Target, the bacterial UPF0235 protein UC8_55180: MDIVLNQDDILFYVRVAPKAKKPAVGGKHDGALKVAVSEPPDQGKANAAVVRAVAKRLGLRRADVEIVSGLTSRRKRVRLRNVNAAEVQTQLQQLADDA
Starting design, an 84-residue minibinder: SEEERFERYLEYLDRLAEAGIITVRDFLVYMARGIERLKDPELRRKFERMLRNLFRSEYASKYGSEEGAEEEYQRMLREARRNQ

Here is the predicted structure of the unmutated complex.
Amino acid sequence: MDIVLNQDDILFYVRVAPKAKKPAVGGKHDGALKVAVSEPPDQGKANAAVVRAVAKRLGLRRADVEIVSGLTSRRKRVRLRNVNAAEVQTQLQQLADDA
Amino acid sequence: SEEERFERYLEYLDRLAEAGIITVRDFLVYMARGIERLKDPELRRKFERMLRNLFRSEYASKYGSEEGAEEEYQRMLREARRNQ
């Protein structure tokens, strides 16, 4: 999984699966952490759902999770702010390895 | 089609943001300007809804309220119209 550490920030890719029956975070697709959301792929609502799902799964505030690229793509780059980089990197790798 | 061309334009803007050439705010401003050039009113309404949702997703937590976020969204739209 492609993870970039920048002091107290972590950047990584997510692959969004829209129209899921229930939200989920786990597994990987092409180096990106899979994030399933119930929102449709159009209309821009999926991004808020991705932020909520990632924040909830990692125990972070939504204000510390942001999408920095891929606003209209299923592959999005996410920044986590103000995190313990080593601990969160381990969590992300474990989530990506869960099928 | 006009819709397909606009979707390709948004993909291009996403690649520029990925490369660090534009910011997320630049993306939203450019999208707003592009929407103004769409000829089909149904497409304009569709992408205006999308733009609002994208803006809210990025900035809602920063403005502390839905009313504050809406005011900033409208300010961004006015800025886009002035060709800043």

The site on the target combined three kinds of surface. Helix residues K45, N47, A48, V51, R52, R62 and A63 gave it a partly basic face. Strand residues Y13, E66, I67, V68, S69 and R77 lay beside them, and two loops, D42 to G44 and G70 to S73, offered exposed backbone as well as side chains. Every structure and every outcome described here was computed; nothing was measured, and whether any of these designs really binds is unknown.

The starting binder met this site with three helices. On helix 1, D14 hydrogen-bonded to target T72 and to the backbone of G70, L71 and T72, while E18 hydrogen-bonded to Y13 and S69. On helix 2, V24 and F27 covered the nonpolar surface around L71. On helix 3, M50, N53, L54 and S57 ran along the target's Q43 to A48 stretch, and E58 sat near E66, a residue of the same charge. Each variant below was built on the running best and compared with it.

The first variant carried E18D, on helix 1. It was predicted to stabilize the complex and became the running best. Glutamate had hydrogen-bonded to target Y13 and S69 and rested against Y13; aspartate kept all of that and also made contact with S69. Nearby, A17 gained contact with S69 and L28 with L71, while L10 lost T72. A plausible reason is that aspartate kept the acid these two hydroxyl-bearing residues were bonded to, on a side chain better sized for the gap.

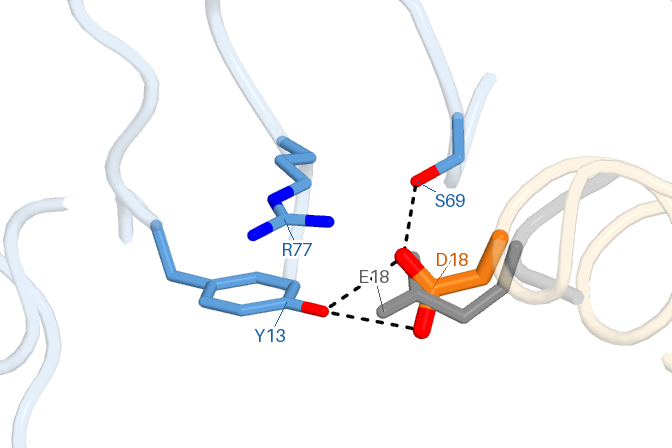
Close-up of E18D, with the old side chain in gray, the new one in orange and target residues Y13, S69 and R77 in blue. Throughout, dashed lines are the polar contacts of just the one model drawn; the text counts only contacts that most of the models share.

Next came D14L + N53Y, on helices 1 and 3. The pair was predicted to destabilize the complex strongly, and the running best stayed. D14 had hydrogen-bonded to T72 and to the backbone of L71, T72 and S73; N53 had hydrogen-bonded to the backbone of Q43 and lain against Q43, G44 and K45. With both mutations, the model no longer placed the binder reliably. Leucine's side chain cannot hydrogen-bond, which probably hurt, but the pair does not show how much each mutation contributed.

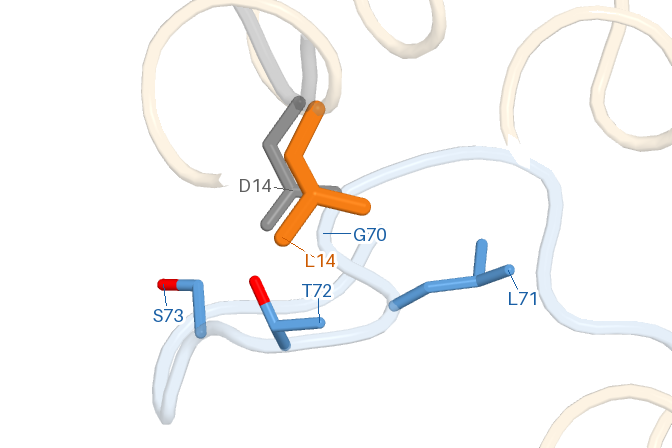
Close-up of D14L laid onto the earlier design's pose, with target residues G70, L71, T72 and S73.

The next variant joined S57G + S61N, one helical turn apart on helix 3. Together they were predicted to stabilize the complex, and both were carried forward. S57 had rested on target N47 and A48; glycine, with no side chain, kept only a marginal contact with A48. S61 had made only slight contact with R62 and A63, whereas N61 hydrogen-bonded to R62 and to the backbone of A48 and lay against V51 and R62. Asparagine's larger polar side chain likely helped, though the two mutations were not separated.

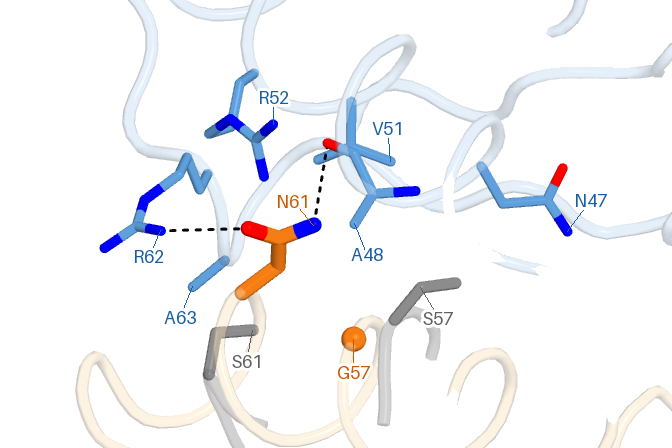
Close-up of S61N and S57G, with target residues N47, A48, V51, R52, R62 and A63.

F47K + N53S, both on helix 3, followed. The pair was predicted to leave the stability of the complex about unchanged, so the running best stood. Residue 47 had no steady target contact before or after. S53 hydrogen-bonded to the backbone of G44 where N53 had used that of Q43, and it lost the contacts with G44 and K45. L54 gained Q43 and L71, while D14 lost its hydrogen bonds to the backbone of L71 and T72. These gains and losses may have roughly cancelled.

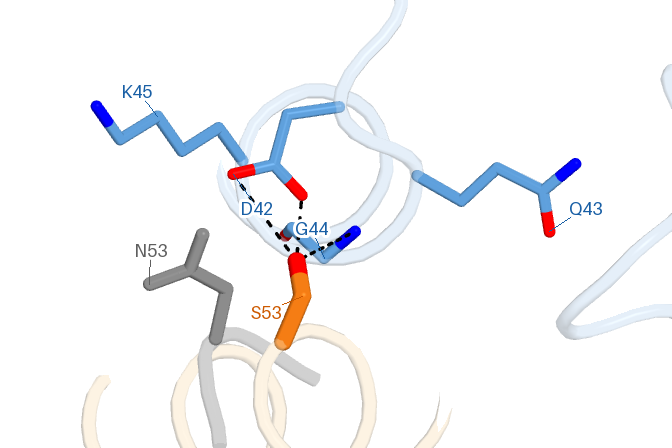
Close-up of N53S, with target residues D42, Q43, G44 and K45.

V29L + K62R changed one residue on helix 2 and one on helix 3. The variant was predicted to destabilize the complex and was dropped. V29 had no steady target contact, and neither did its replacement; K62 gave up a slight contact with A63. The visible loss was at N61, which no longer hydrogen-bonded to R62 or lay against it. Arginine keeps lysine's positive charge, so charge offers no ready explanation.

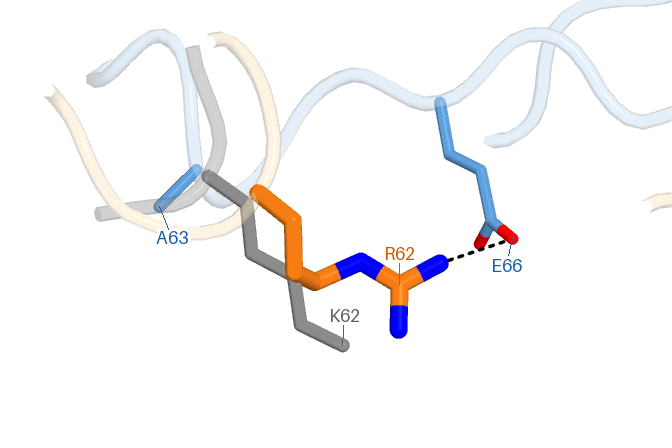
Close-up of K62R, with target residues A63 and E66.

N61Q was then tried alone on helix 3. It was predicted to destabilize the complex. Asparagine had hydrogen-bonded to R62 and to the backbone of A48, with V51 also in contact; glutamine was left with faint contacts to R62 and A63. Both side chains end in the same amide, so the likely problem was glutamine's extra length. L54 regained L71, which did not make up for the loss.

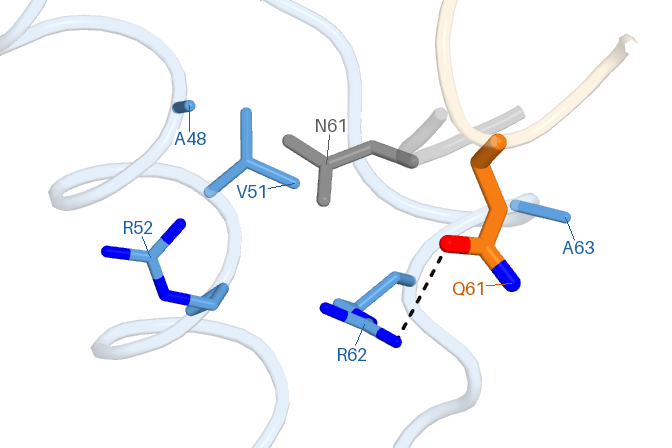
Close-up of N61Q, with target residues A48, V51, R52, R62 and A63.

L10F + G57I put larger nonpolar side chains on helices 1 and 3. The pair was predicted to destabilize the complex strongly, with no trustworthy placement of the binder. L10 had only grazed target T72, and G57 had only grazed A48. Isoleucine may have been too bulky where glycine sat so near the target, but phenylalanine at 10 could equally have been at fault.

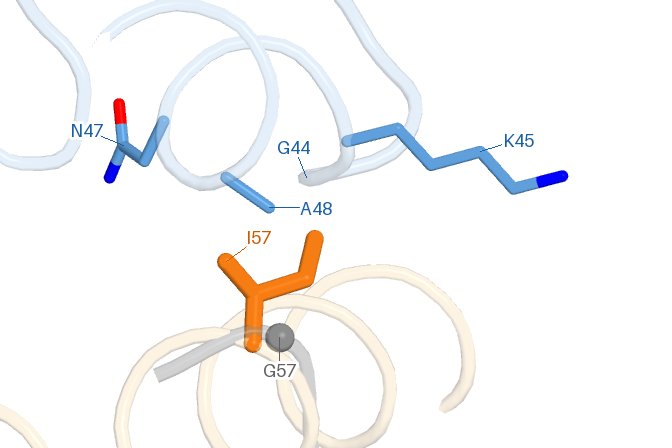
Close-up of G57I laid onto the earlier design's pose, with target residues G44, K45, N47 and A48.

D14S + N61Y altered two hydrogen-bonding residues at once, on helices 1 and 3. This too was predicted to destabilize the complex strongly, and the modelled interface was lost. D14 had bonded to T72 and to the backbone of G70, L71 and T72; N61 had bonded to R62 and the backbone of A48. Serine is shorter than aspartate and uncharged, and tyrosine is far bulkier than asparagine. Either change could have done the damage.

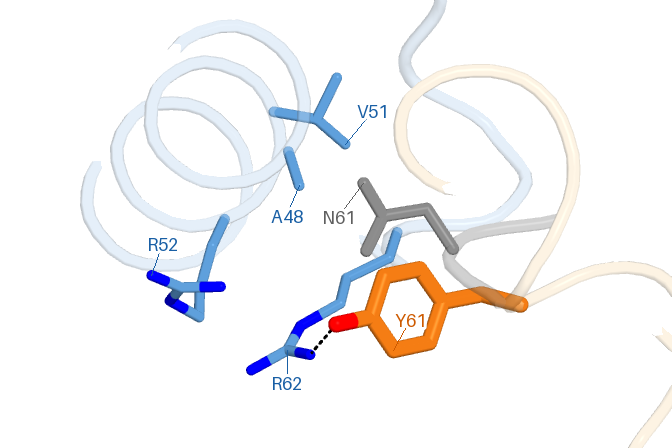
Close-up of N61Y, with target residues A48, V51, R52 and R62.

V29L returned on its own. It was predicted to destabilize the complex, so this mutation was enough to cause a loss without K62R, whose own effect stayed unresolved. Neither valine nor leucine at 29 had a steady target contact. Elsewhere, D14 lost its hydrogen bond to the backbone of T72, and N61 its contact with R62's side chain. The larger residue may have acted indirectly, through the binder's own packing.

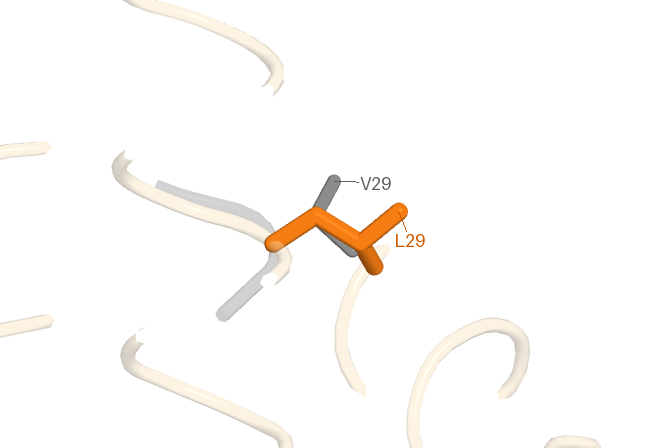
Close-up of V29L, where no target residue is close enough to be drawn.

A60I, on helix 3 beside N61, was predicted to destabilize the complex. A60 had made only a slight contact with target R62, and isoleucine made no steady one. N61 lost its hydrogen bond to R62 and its contact with V51. Isoleucine's added bulk probably disturbed its neighbor more than it offered the target.

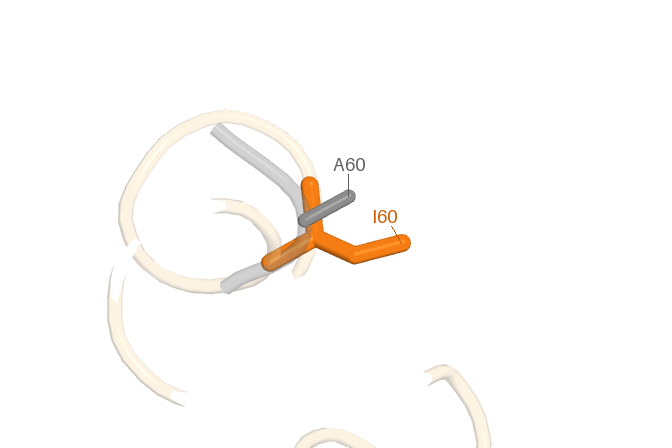
Close-up of A60I, where no target residue is close enough to be drawn.

V24I + R49I placed isoleucine on helices 2 and 3. The variant was predicted to destabilize the complex strongly. I24 kept valine's contacts with V68 and L71, while R49's faint contact with Q43 disappeared. The hydrogen bonds from D14 to the backbone of L71 and T72, and from N53 to that of Q43, were also lost. The contacts do not say which mutation was responsible.

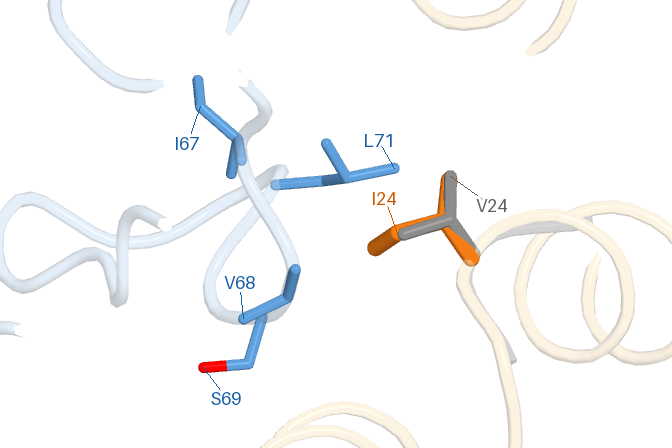
Close-up of V24I, with target residues I67, V68, S69 and L71.

N53S + A60I combined two mutations already seen on helix 3. The complex was predicted to be about as stable as before, so nothing was carried forward. S53 again hydrogen-bonded to the backbone of G44 instead of Q43, and I60 again had no steady contact. L54 gained Q43, L71 and T72, but D14 lost its hydrogen bonds to T72's side chain and to the backbone of L71 and T72. A60I alone had been predicted to do harm, so N53S may have offset it, though the contacts do not show how.

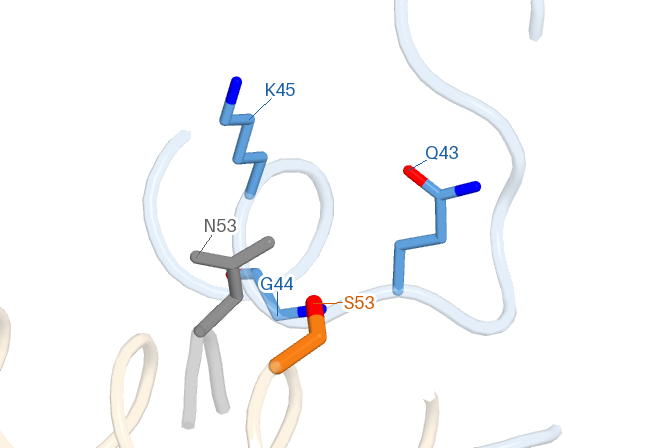
Close-up of N53S in the variant with A60I, with target residues Q43, G44 and K45.

K62E reversed a charge near the end of helix 3's contact with the target. It was predicted to destabilize the complex. K62 had made only a slight contact with A63, and glutamate made no steady one. The larger change was next door, where N61 lost its hydrogen bond to R62 and its contact with V51. Why the swap disturbed N61 is not clear from the contacts.

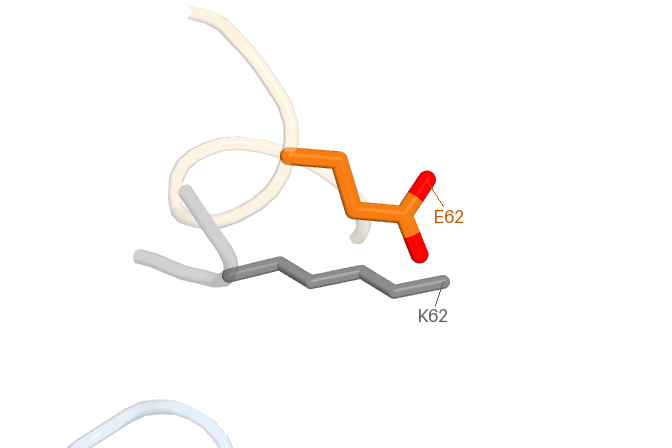
Close-up of K62E, with the old binder laid onto the new pose and no target residue close enough to be drawn.

A17L enlarged a small residue on helix 1, between D14 and D18. It was predicted to destabilize the complex strongly. A17 had rested on S69; leucine kept that contact and added L71. In exchange, D18 lost its contact with Y13's side chain, L28 lost L71 and N61 lost V51. The extra bulk probably fitted poorly in a tight spot, despite the added nonpolar contact.

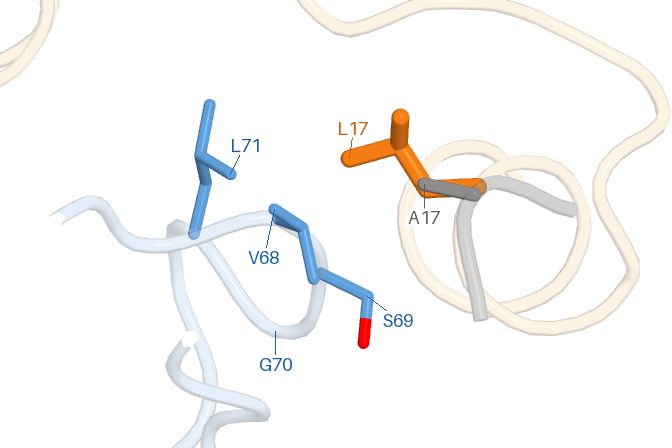
Close-up of A17L, with target residues V68, S69, G70 and L71.

M50T shortened a nonpolar side chain on helix 3. The variant was predicted to destabilize the complex. M50 had covered D42 and Q43, while threonine reached only Q43. N53 gained contact with Q43 and L54 with L71, but N61 lost its hydrogen bond to R62 and its contact with V51. Threonine's smaller size likely cost useful surface here.

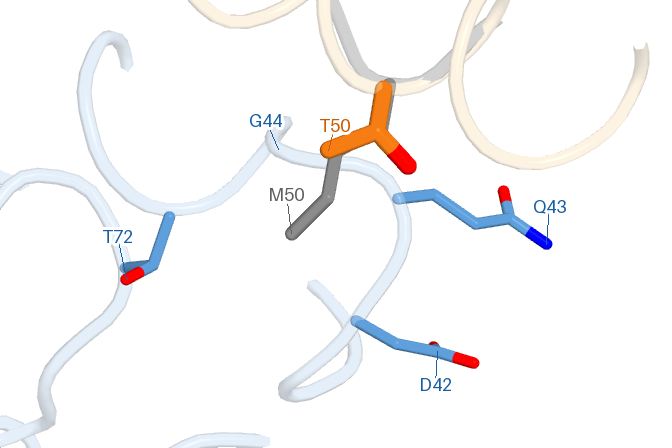
Close-up of M50T, with target residues D42, Q43, G44 and T72.

V24S + L54E replaced two nonpolar residues, on helices 2 and 3, with polar and charged ones. The pair was predicted to destabilize the complex strongly, and the binder could not be placed with confidence. V24 had lain against V68 and L71, and L54 against G44. Serine offers little to a nonpolar patch, which may explain part of the loss, but the share due to glutamate at 54 is unknown.

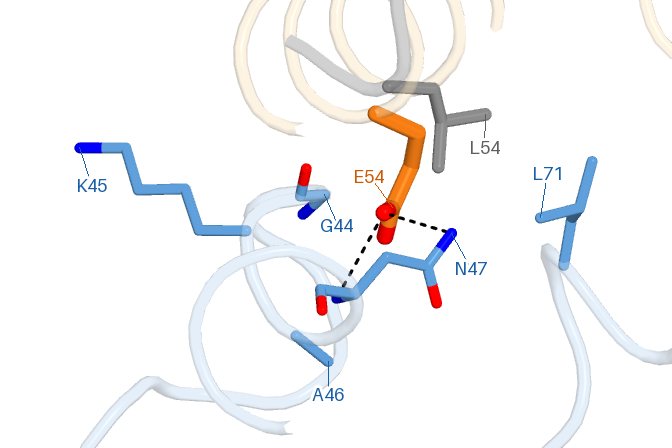
Close-up of L54E, with target residues G44, K45, A46, N47 and L71.

D14Y tested position 14 alone. It was predicted to destabilize the complex strongly, and again no dependable interface was modelled. Aspartate's hydrogen bonds to T72 and to the backbone of G70, L71 and T72 had no modelled replacement. Tyrosine can hydrogen-bond, but it is much larger and lacks the negative charge, so it was probably a poor substitute.

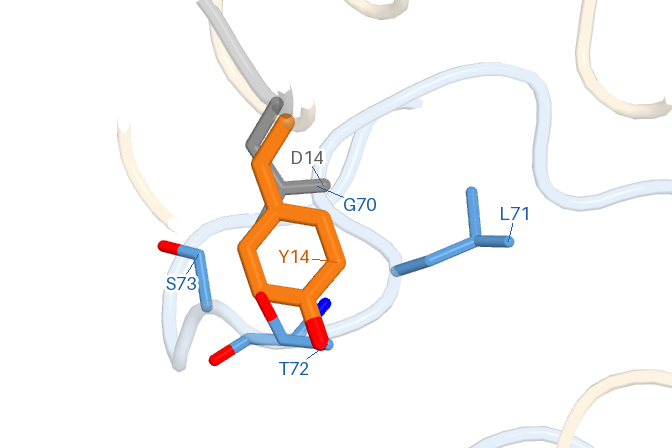
Close-up of D14Y laid onto the earlier design's pose, with target residues G70, L71, T72 and S73.

The overall best design was therefore the start plus E18D, S57G and S61N, and it was predicted to stabilize the complex strongly relative to the start: SEEERFERYLEYLDRLADAGIITVRDFLVYMARGIERLKDPELRRKFERMLRNLFRGEYANKYGSEEGAEEEYQRMLREARRNQ

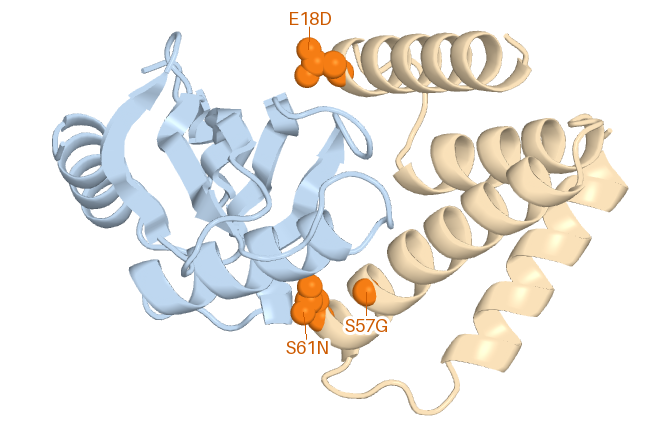
The whole final complex, with the target in pale blue, the binder in pale orange and the side chains that differ from the start as orange spheres.

For this target, the predictions favor a short acid at binder position 14, facing the G70 to S73 loop. Tyrosine failed there alone, and leucine and serine failed in pairs. They also favor aspartate at 18, bonded to Y13 and S69, with a small residue at 17 between the two acids.

On helix 2, V24, F27 and L28 supplied nonpolar contact around V68 and L71. Only V24 was tested, always in a pair, so keeping valine there is sensible but not proven. V29 is best left alone even though it did not touch the target.

On helix 3, asparagine at 61 suited R62 and the A48 backbone, and glutamine did not replace it. Methionine was preferred to threonine at 50. Position 53 seemed more tolerant, since serine appeared in two roughly neutral pairs, while tyrosine appeared in a pair that failed. Glycine at 57 came in with S61N, so its own value is uncertain. L54 should probably stay nonpolar, though that too rests on one pair. E58, close to the target's E66, was never varied and remains an open question.

The main things to avoid are extra bulk at 17 and 60, loss of the acid at 14, and changes beside N61 that disturb it, as K62E did. A new contact was not enough by itself: L54 regained L71 in several variants, and none of them was predicted to be more stable than the running best.